# Point mutations in a nanobody interface against OLC1v1000770C1 from *Oldenlandia corymbosa*

## Target and site

The target is OLC1v1000770C1, a protein from the plant *Oldenlandia corymbosa* var. *corymbosa*; the sequence used may be one domain of it. Structures and binding outcomes alike are computed by structure prediction, and none was measured in a laboratory.

Target sequence: MQLFVPVLANDHYYLYVFNMLDGRVEVLDNMDTAIKHNIPFVAKYGETYNFLVEPFARYANSQRAIVAYARLRKLKEPKIIDLPWSNSENKTDCAVYMMCHMKTYKAGVDGYNCGIPPIGRTTRQKDAHQNKLDKLRIKYLT

The binder is a nanobody, a single-domain antibody that reaches its target mainly through three loops, CDR1 to CDR3. Residues are numbered sequentially along each chain.

Starting nanobody sequence: QVQLQESGGGLVQAGGSLRLSCAASGNIVSRYGMGWYRQAPGKEREFVAAINTSGTTYYADSVKGRFTISRDNAKNTVYLQMNSLKPEDTAVYYCASLYNDYWGQGTQVTVSS

Folding the sequences together gives this model.
Amino acid sequence: MQLFVPVLANDHYYLYVFNMLDGRVEVLDNMDTAIKHNIPFVAKYGETYNFLVEPFARYANSQRAIVAYARLRKLKEPKIIDLPWSNSENKTDCAVYMMCHMKTYKAGVDGYNCGIPPIGRTTRQKDAHQNKLDKLRIKYLT
Amino acid sequence: QVQLQESGGGLVQAGGSLRLSCAASGNIVSRYGMGWYRQAPGKEREFVAAINTSGTTYYADSVKGRFTISRDNAKNTVYLQMNSLKPEDTAVYYCASLYNDYWGQGTQVTVSS
């Protein structure tokens, strides 16, 4: 069972995913600056994880999810998922990316593909990326 | 367009001090938080210090107690006060926003023994 926690911080939406079977926590963020520039997790994301992890550990304990409880109590830092469509060029559509991640992400599956093509370097590739975002934006507004 | 401009680098003797400044266009210091990074020749860029939007500060272990990050939101400026400088602090220092890919061009700091 996966629990999704959307976060809005500093005008930016991103996603925490708590895997309650395995006691793992992952971050999905379309803005790739932490991976791209080796920014320490706590410097970019602050103390948010430390406030989230305790209530989720207590929830795991209340559901008798013993493995998840034990692992969440030890886990100091989430894993940032390196998303093929992540980039630092699009600074305005973070909510659209986050909603797509929430609807499509399954932890532990190799080759996660949300349907957004990588932004790439060519005009054609950038247009394909943006066209998909535009379609998703319309889809999510209605 | 957001622009970041570092200043205050230079040559200093070991044990000395420097103060770096990062002037930002727009109001990004208060909106996005800011960090200082450094890159020595032949090494990867490394985190030095950050100040988030609430004013909480973070430091790399190698600079704790010697460096202080601060900000002036009215001037849209971030500072790095560097004390007790060591030759291993020699690097190009960059300011950057924490949540998006806005970077300065860097300022050279050279610490001689």
């Amino acid at each position: 069972m996966q629990l999704f926690v959307p976060v809005l911080a500093n005008d930016h939406y991103y996603l925490y995913v708590f895997n309650m079977l395995d006691g793992r926590v992952e971050v999905l963020d379309n803005m790739d600056t932490a991976i791209k520039h080796n920014i320490p997790f706590v410097a970019k994301y602050g103390e948010t994880y430390n406030f989230l992890v305790e209530p989720f550990a207590r929830y795991a304990n209340s559901q008798r999810a013993i493995v998840a409880y034990a692992r969440l109590r030890k886990l100091k830092e989430p894993k940032i998922i390196d998303l093929p469509w992540s980039n630092s060029e699009n600074k305005t559509d973070c909510a659209v990316y986050m909603m797509c991640h929430m609807k499509t992400y399954k932890a532990g599956v190799d080759g996660y593909n949300c349907g957004i093509p990588p932004i790439g370097r060519t005009t054609r590739q950038k247009d394909a990326h943006q066209n998909k975002l535009d379609k998703l934006r319309i889809k999510y507004l209605t | 367009q957001v622009q970041l401009q570092e200043s205050g680098g230079g040559l200093v003797q070991a044990g000395g001090s420097l103060r770096l400044s990062c002037a930002a266009s727009g109001n990004i210091v208060s909106r996005y938080g800011m960090g200082w990074y450094r890159q020595a020749p032949g090494k990867e860029r490394e985190f030095v210090a950050a100040i988030n939007t609430s004013g909480t500060t973070y430091y790399a272990d190698s600079v704790k107690g010697r460096f202080t990050i601060s900000r002036d939101n009215a001037k849209n400026t971030v500072y790095l006060q560097m004390n007790s400088l060591k030759p291993e602090d020699t690097a190009v220092y960059y300011c950057a926003s924490l949540y998006n890919d806005y970077w300065g061009q860097g300022t050279q700091v050279t610490v001689s023994s």

The modelled site combines helical residues (T33, H37, V42, A43, K44) with loop residues (N10, D11, I39, P40, S88, K91). It is partly greasy, around I39, P40, V42 and A43, and partly polar or charged. In the starting model, binder R31 in CDR1 formed a salt bridge with target D11, and binder T53 in CDR2 hydrogen-bonded to N10. Framework residues Y37, F47 and W103 packed against I39, P40 with A43, and H37, respectively. CDR3 supplied Y99, D101 and Y102.

Each candidate was compared with the parent sequence, meaning the best design at that point. A candidate predicted to be better became the next parent.

## L98D

The first candidate carried the mutation L98D in CDR3, and it was predicted to impair binding severely. In the parent sequence, L98 made only marginal contact with target T33, I39, A43 and K44. With D98, the model gave no reliable placement of the nanobody. A likely reason is that a negative charge is poorly suited to a spot beside the nonpolar I39 and A43. The parent sequence was kept.

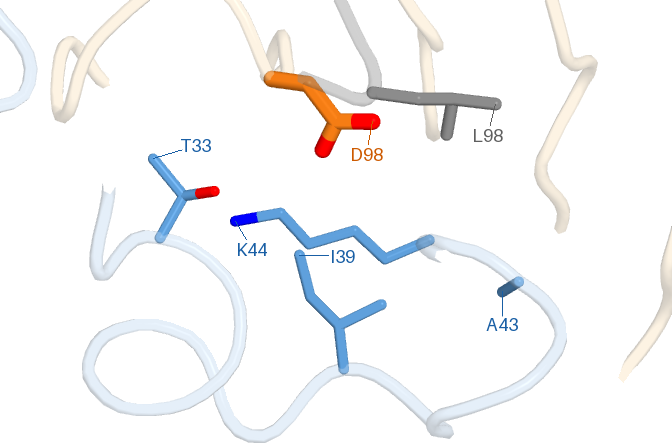
Close-up of L98D with target residues T33, I39, A43 and K44 in blue, the old side chain in gray and the new one in orange. These views use one predicted model apiece and draw its polar contacts as dashes; some don't hold up in repeat predictions, and the text doesn't count them.

## Y102K

The mutation Y102K, also in CDR3, made the modelled interaction much weaker. Y102 had packed against target K91, an aromatic ring beside a long, positively charged side chain. Once lysine replaced it, no trustworthy binding arrangement emerged. Placing two positive charges near each other probably introduced repulsion, while the ring was lost. The parent sequence stayed unchanged.

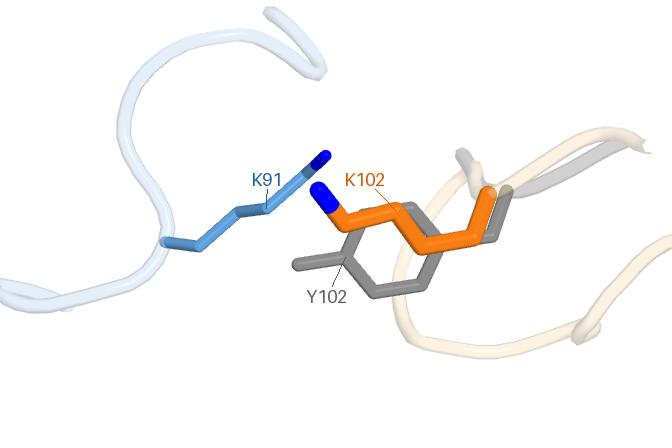
Close-up of Y102K, showing the old and new side chains near target K91.

## A50L

In CDR2, the mutation A50L was predicted to impair binding, though less drastically than the two CDR3 changes before it. A50 sat at the edge of target A43 with little contact. The larger leucine might have been expected to add nonpolar surface there, but the model could not place the candidate with confidence. The extra bulk may simply not fit. This mutation was not carried forward.

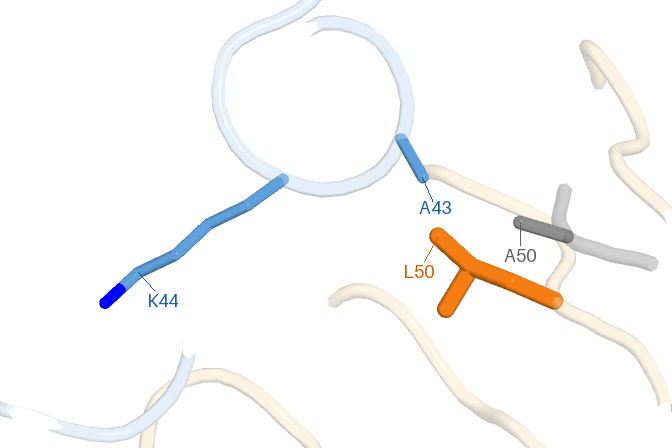
Close-up of A50L, showing the old and new side chains with target residues A43 and K44.

## D101Y

Replacing the CDR3 aspartate through D101Y was predicted to impair binding by a large margin. D101 was among the busiest residues in the parent sequence: it packed against target T33 and S88, formed a salt bridge with K36, and hydrogen-bonded to H37 and S88. Y101 left no dependable pose to compare. Tyrosine is bulkier and lacks the negative charge that suited K36, which plausibly accounts for the loss. The parent sequence remained in place.

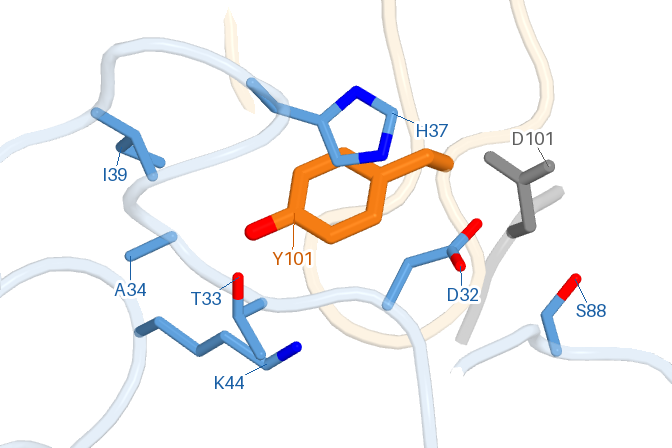
Close-up of D101Y, showing the old and new side chains with target residues including T33, H37, K44 and S88.

## L98M

Returning to position 98, the mutation L98M left predicted binding essentially unchanged. M98 packed against target I39 and A43, and its backbone hydrogen-bonded to T33; elsewhere, binder Y32 now packed against N10. These contacts looked fuller than the marginal ones of L98, yet they brought no predicted gain, and the contacts do not explain why. Methionine is at least nonpolar, like leucine, which is consistent with its being tolerated. The parent sequence was retained.

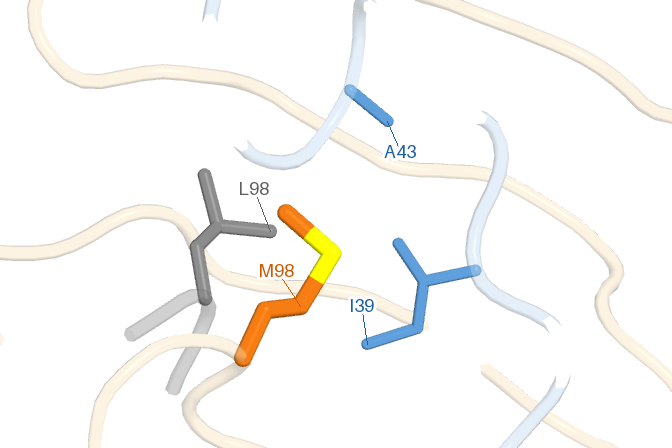
Close-up of L98M, showing the old and new side chains with target residues I39 and A43.

## D101S

With D101S, the modelled interaction became far weaker. Serine is small and polar, so it could in principle still hydrogen-bond to target H37 or S88, but it cannot form the salt bridge that D101 made with K36. The model no longer offered a credible pose. Loss of the negative charge is the simplest inference, and it fits the tyrosine result as well. The mutation was set aside.

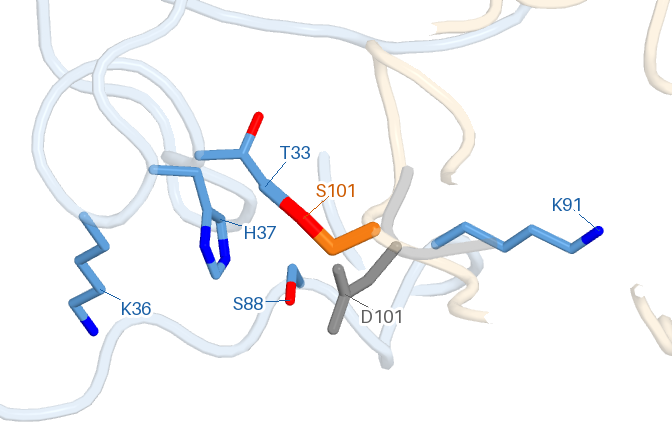
Close-up of D101S, showing the old and new side chains with target residues including K36, H37 and S88.

## D101N

The mutation D101N was likewise predicted to impair binding strongly. Asparagine closely matches aspartate in size and can hydrogen-bond, but it is neutral. Even so, the arrangement of D101 against target T33, K36, H37 and S88 was not recovered with any confidence. Because so little else changes, this candidate points most directly to the charge itself as the feature that matters. The parent sequence still stood.

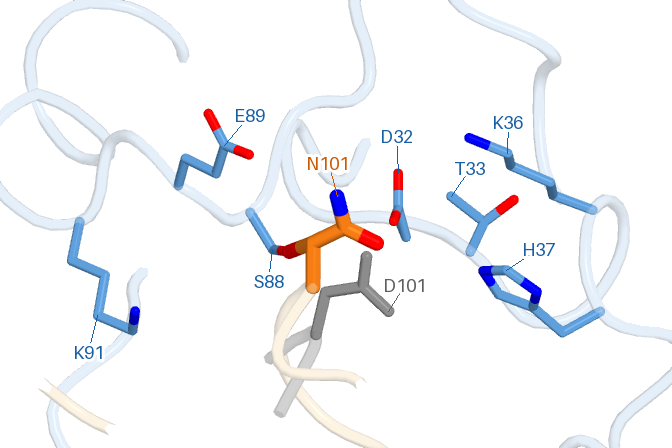
Close-up of D101N, showing the old and new side chains with target residues including T33, K36, H37 and S88.

## T53S

In CDR2, the mutation T53S had no appreciable effect on predicted binding. T53 hydrogen-bonded to target N10, and S53 did the same. Both side chains carry a hydroxyl group, so the threonine methyl group that was removed probably contributed little. As there was no gain, the parent sequence was kept.

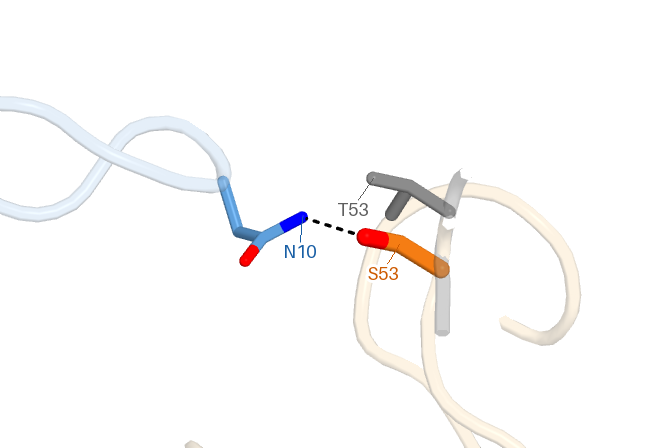
Close-up of T53S, showing the old and new side chains with target residue N10.

## Y58N

The mutation Y58N, also in CDR2, was predicted to bind about as well as the parent sequence. Y58 had packed against target V42 and A43; the smaller N58 kept only the contact with A43. The lost aromatic surface apparently mattered little in this setting, perhaps because asparagine remains polar at a partly polar edge of the site. It did not replace the parent sequence.

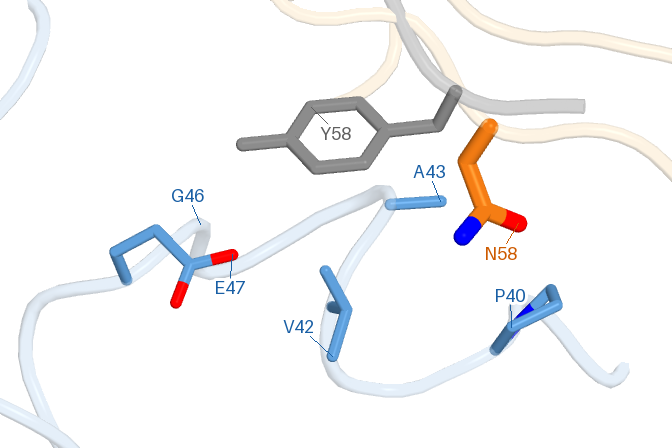
Close-up of Y58N, showing the old and new side chains with target residues including V42, A43 and E47.

## L98V

The mutation L98V was predicted to improve binding, and it became part of the new parent sequence. V98 packed against target I39 and K44, and its backbone hydrogen-bonded to T33. Binder Y32 shifted into contact with N10 and D11 and hydrogen-bonded to D11, while T53 and Y99 lost their hydrogen bonds to N10. A shorter nonpolar side chain may suit this spot better. M98 shared several of these contacts without a gain, so they are not a full explanation.

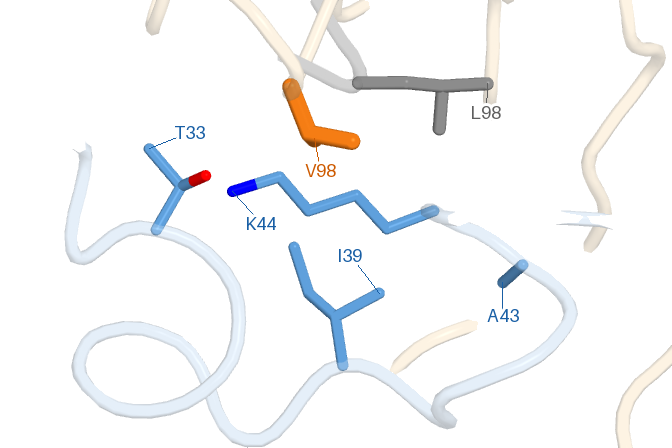
Close-up of L98V, showing the old and new side chains with target residues T33, I39, A43 and K44.

## Y32K

Built on the parent sequence with V98, the mutation Y32K in CDR1 was predicted to impair binding drastically. Y32 had packed against target N10 and D11 and hydrogen-bonded to D11. Lysine could in principle have paired with the negative charge of D11, but the model gave no convincing pose. Loss of the aromatic surface is a plausible cause, though the contacts cannot confirm it. The parent sequence with V98 was kept.

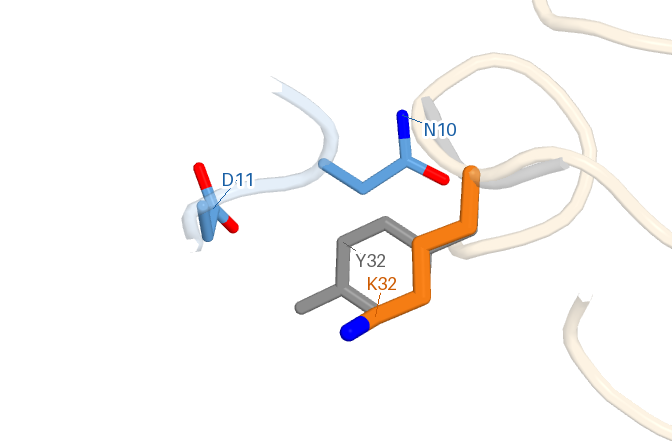
Close-up of Y32K, with the variant laid onto the earlier design's pose, near target residues N10 and D11.

## Y58L

At position 58, the mutation Y58L weakened the modelled interaction. In the current parent sequence, Y58 packed against target V42 and hydrogen-bonded to E47. L58 packed against V42 and A43 but had no polar group with which to keep the bond to E47. That loss probably outweighed the added nonpolar contact, and it agrees with the neutral result for polar asparagine in the earlier background. Y58 was retained.

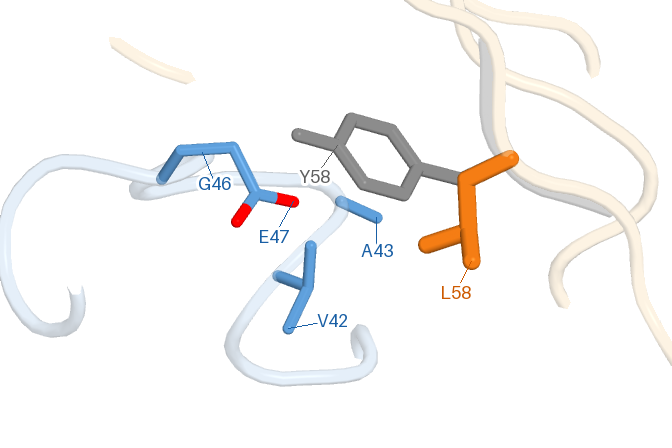
Close-up of Y58L, showing the old and new side chains with target residues V42, A43, G46 and E47.

## Y99F

The CDR3 mutation Y99F was predicted to improve binding and was carried forward alongside L98V. Y99 had packed against target A9, N10, H12, Y14, K44 and Y45, with a side-chain hydrogen bond to the backbone of K44. F99 kept all six packing contacts and gave up only the hydrogen bond. The aromatic ring therefore seems to be the useful part, and a less polar side chain may be easier to bury there.

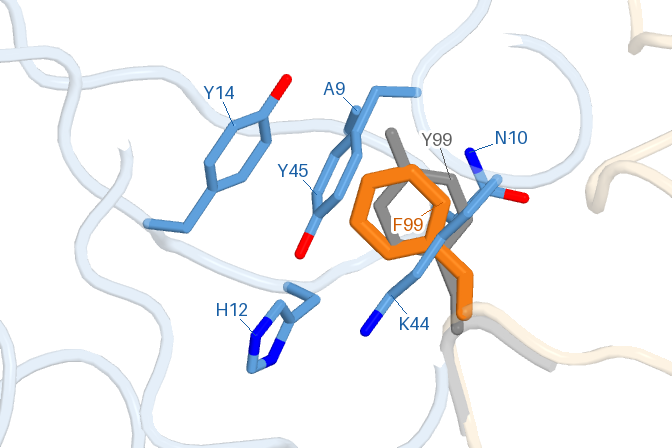
Close-up of Y99F, showing the old and new side chains with target residues A9, N10, H12, Y14, K44 and Y45.

## G33N

In CDR1, the mutation G33N was predicted to improve binding, so it joined V98 and F99 in the parent sequence. G33 offered target N10 only a backbone hydrogen bond. N33 kept that bond, packed against N10, and used its side chain to hydrogen-bond to the backbone of K44. Binder N52 and T56 also gained hydrogen bonds to E47, and T56 packed against it, while Y58 lost its packing there. The gain plausibly reflects a polar side chain where glycine had none.

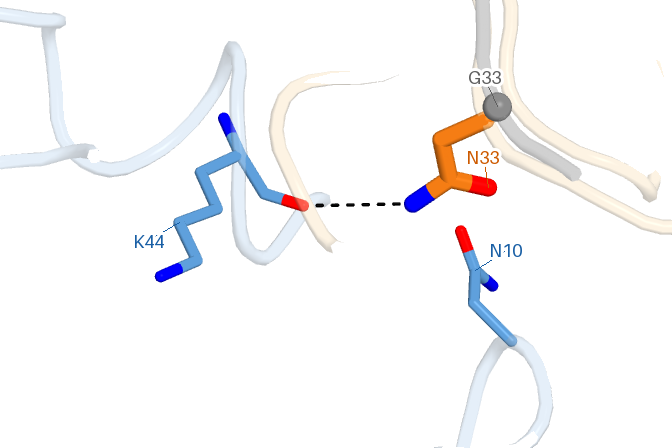
Close-up of G33N, showing the old and new side chains with target residues N10 and K44.

## D101W

The mutation D101W was predicted to impair binding, and the parent sequence was left as it was. D101 now packed against target T33 and S88 and hydrogen-bonded to S88; its earlier salt bridge with K36 was no longer present in the model. W101 packed against D32, H37, I39 and S88 and hydrogen-bonded to the backbone of D32. However, N52 and T56 lost their bonds to E47, and A50 lost contact with A43. The wider local contact did not compensate, perhaps because the large, neutral ring system disturbed the surrounding fit.

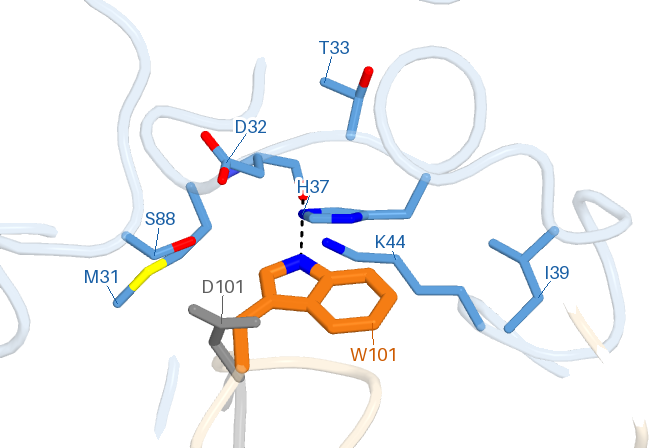
Close-up of D101W, showing the old and new side chains with target residues including D32, T33, H37, I39 and S88.

## Final design

The best design carries G33N, L98V and Y99F. It is predicted to bind far better than the starting nanobody, although confidence in its modelled interface is only moderate.

Final nanobody sequence: QVQLQESGGGLVQAGGSLRLSCAASGNIVSRYNMGWYRQAPGKEREFVAAINTSGTTYYADSVKGRFTISRDNAKNTVYLQMNSLKPEDTAVYYCASVFNDYWGQGTQVTVSS

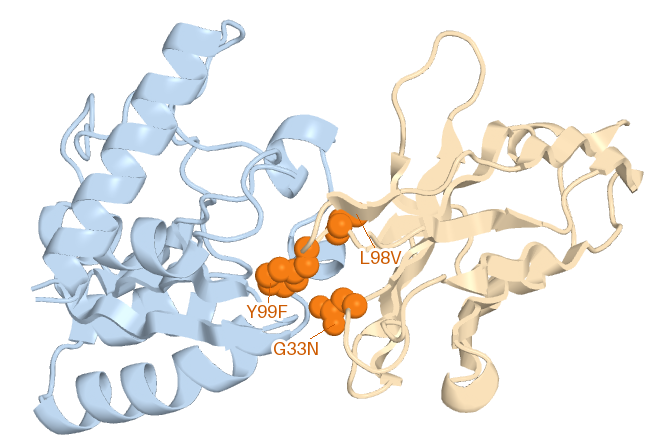
The whole final complex, with the target in pale blue, the binder in pale orange and the side chains that differ from the start as orange spheres.

## What this target wants from a binder

The predictions favor a nanobody that meets this site with CDR3 at its center. At position 98, they favor a compact nonpolar side chain: valine did best, leucine and methionine were equivalent, and aspartate was strongly disfavored. At position 99, they favor an aromatic ring against target N10, H12, Y14 and K44, with phenylalanine ahead of tyrosine. Position 101 calls for aspartate, since tyrosine, serine, asparagine and tryptophan were all predicted to be worse. Its negative charge is the likeliest reason, although the salt bridge to K36 was absent from later models. At position 102, tyrosine is preferred over lysine, which would face the positive K91.

In CDR1, asparagine at position 33 is favored for reaching N10 and K44, and tyrosine at position 32 is favored over lysine despite the nearby negative D11. In CDR2, position 50 should stay small beside A43, position 53 accepts either threonine or serine, and position 58 appears to need a polar group, with tyrosine able to reach E47. The asparagine result there came from an earlier background, so that lesson is tentative.

Overall, the predictions warn against charge placed beside nonpolar or like-charged target residues, against extra bulk in tight spots, and against assuming that more contacts mean stronger binding.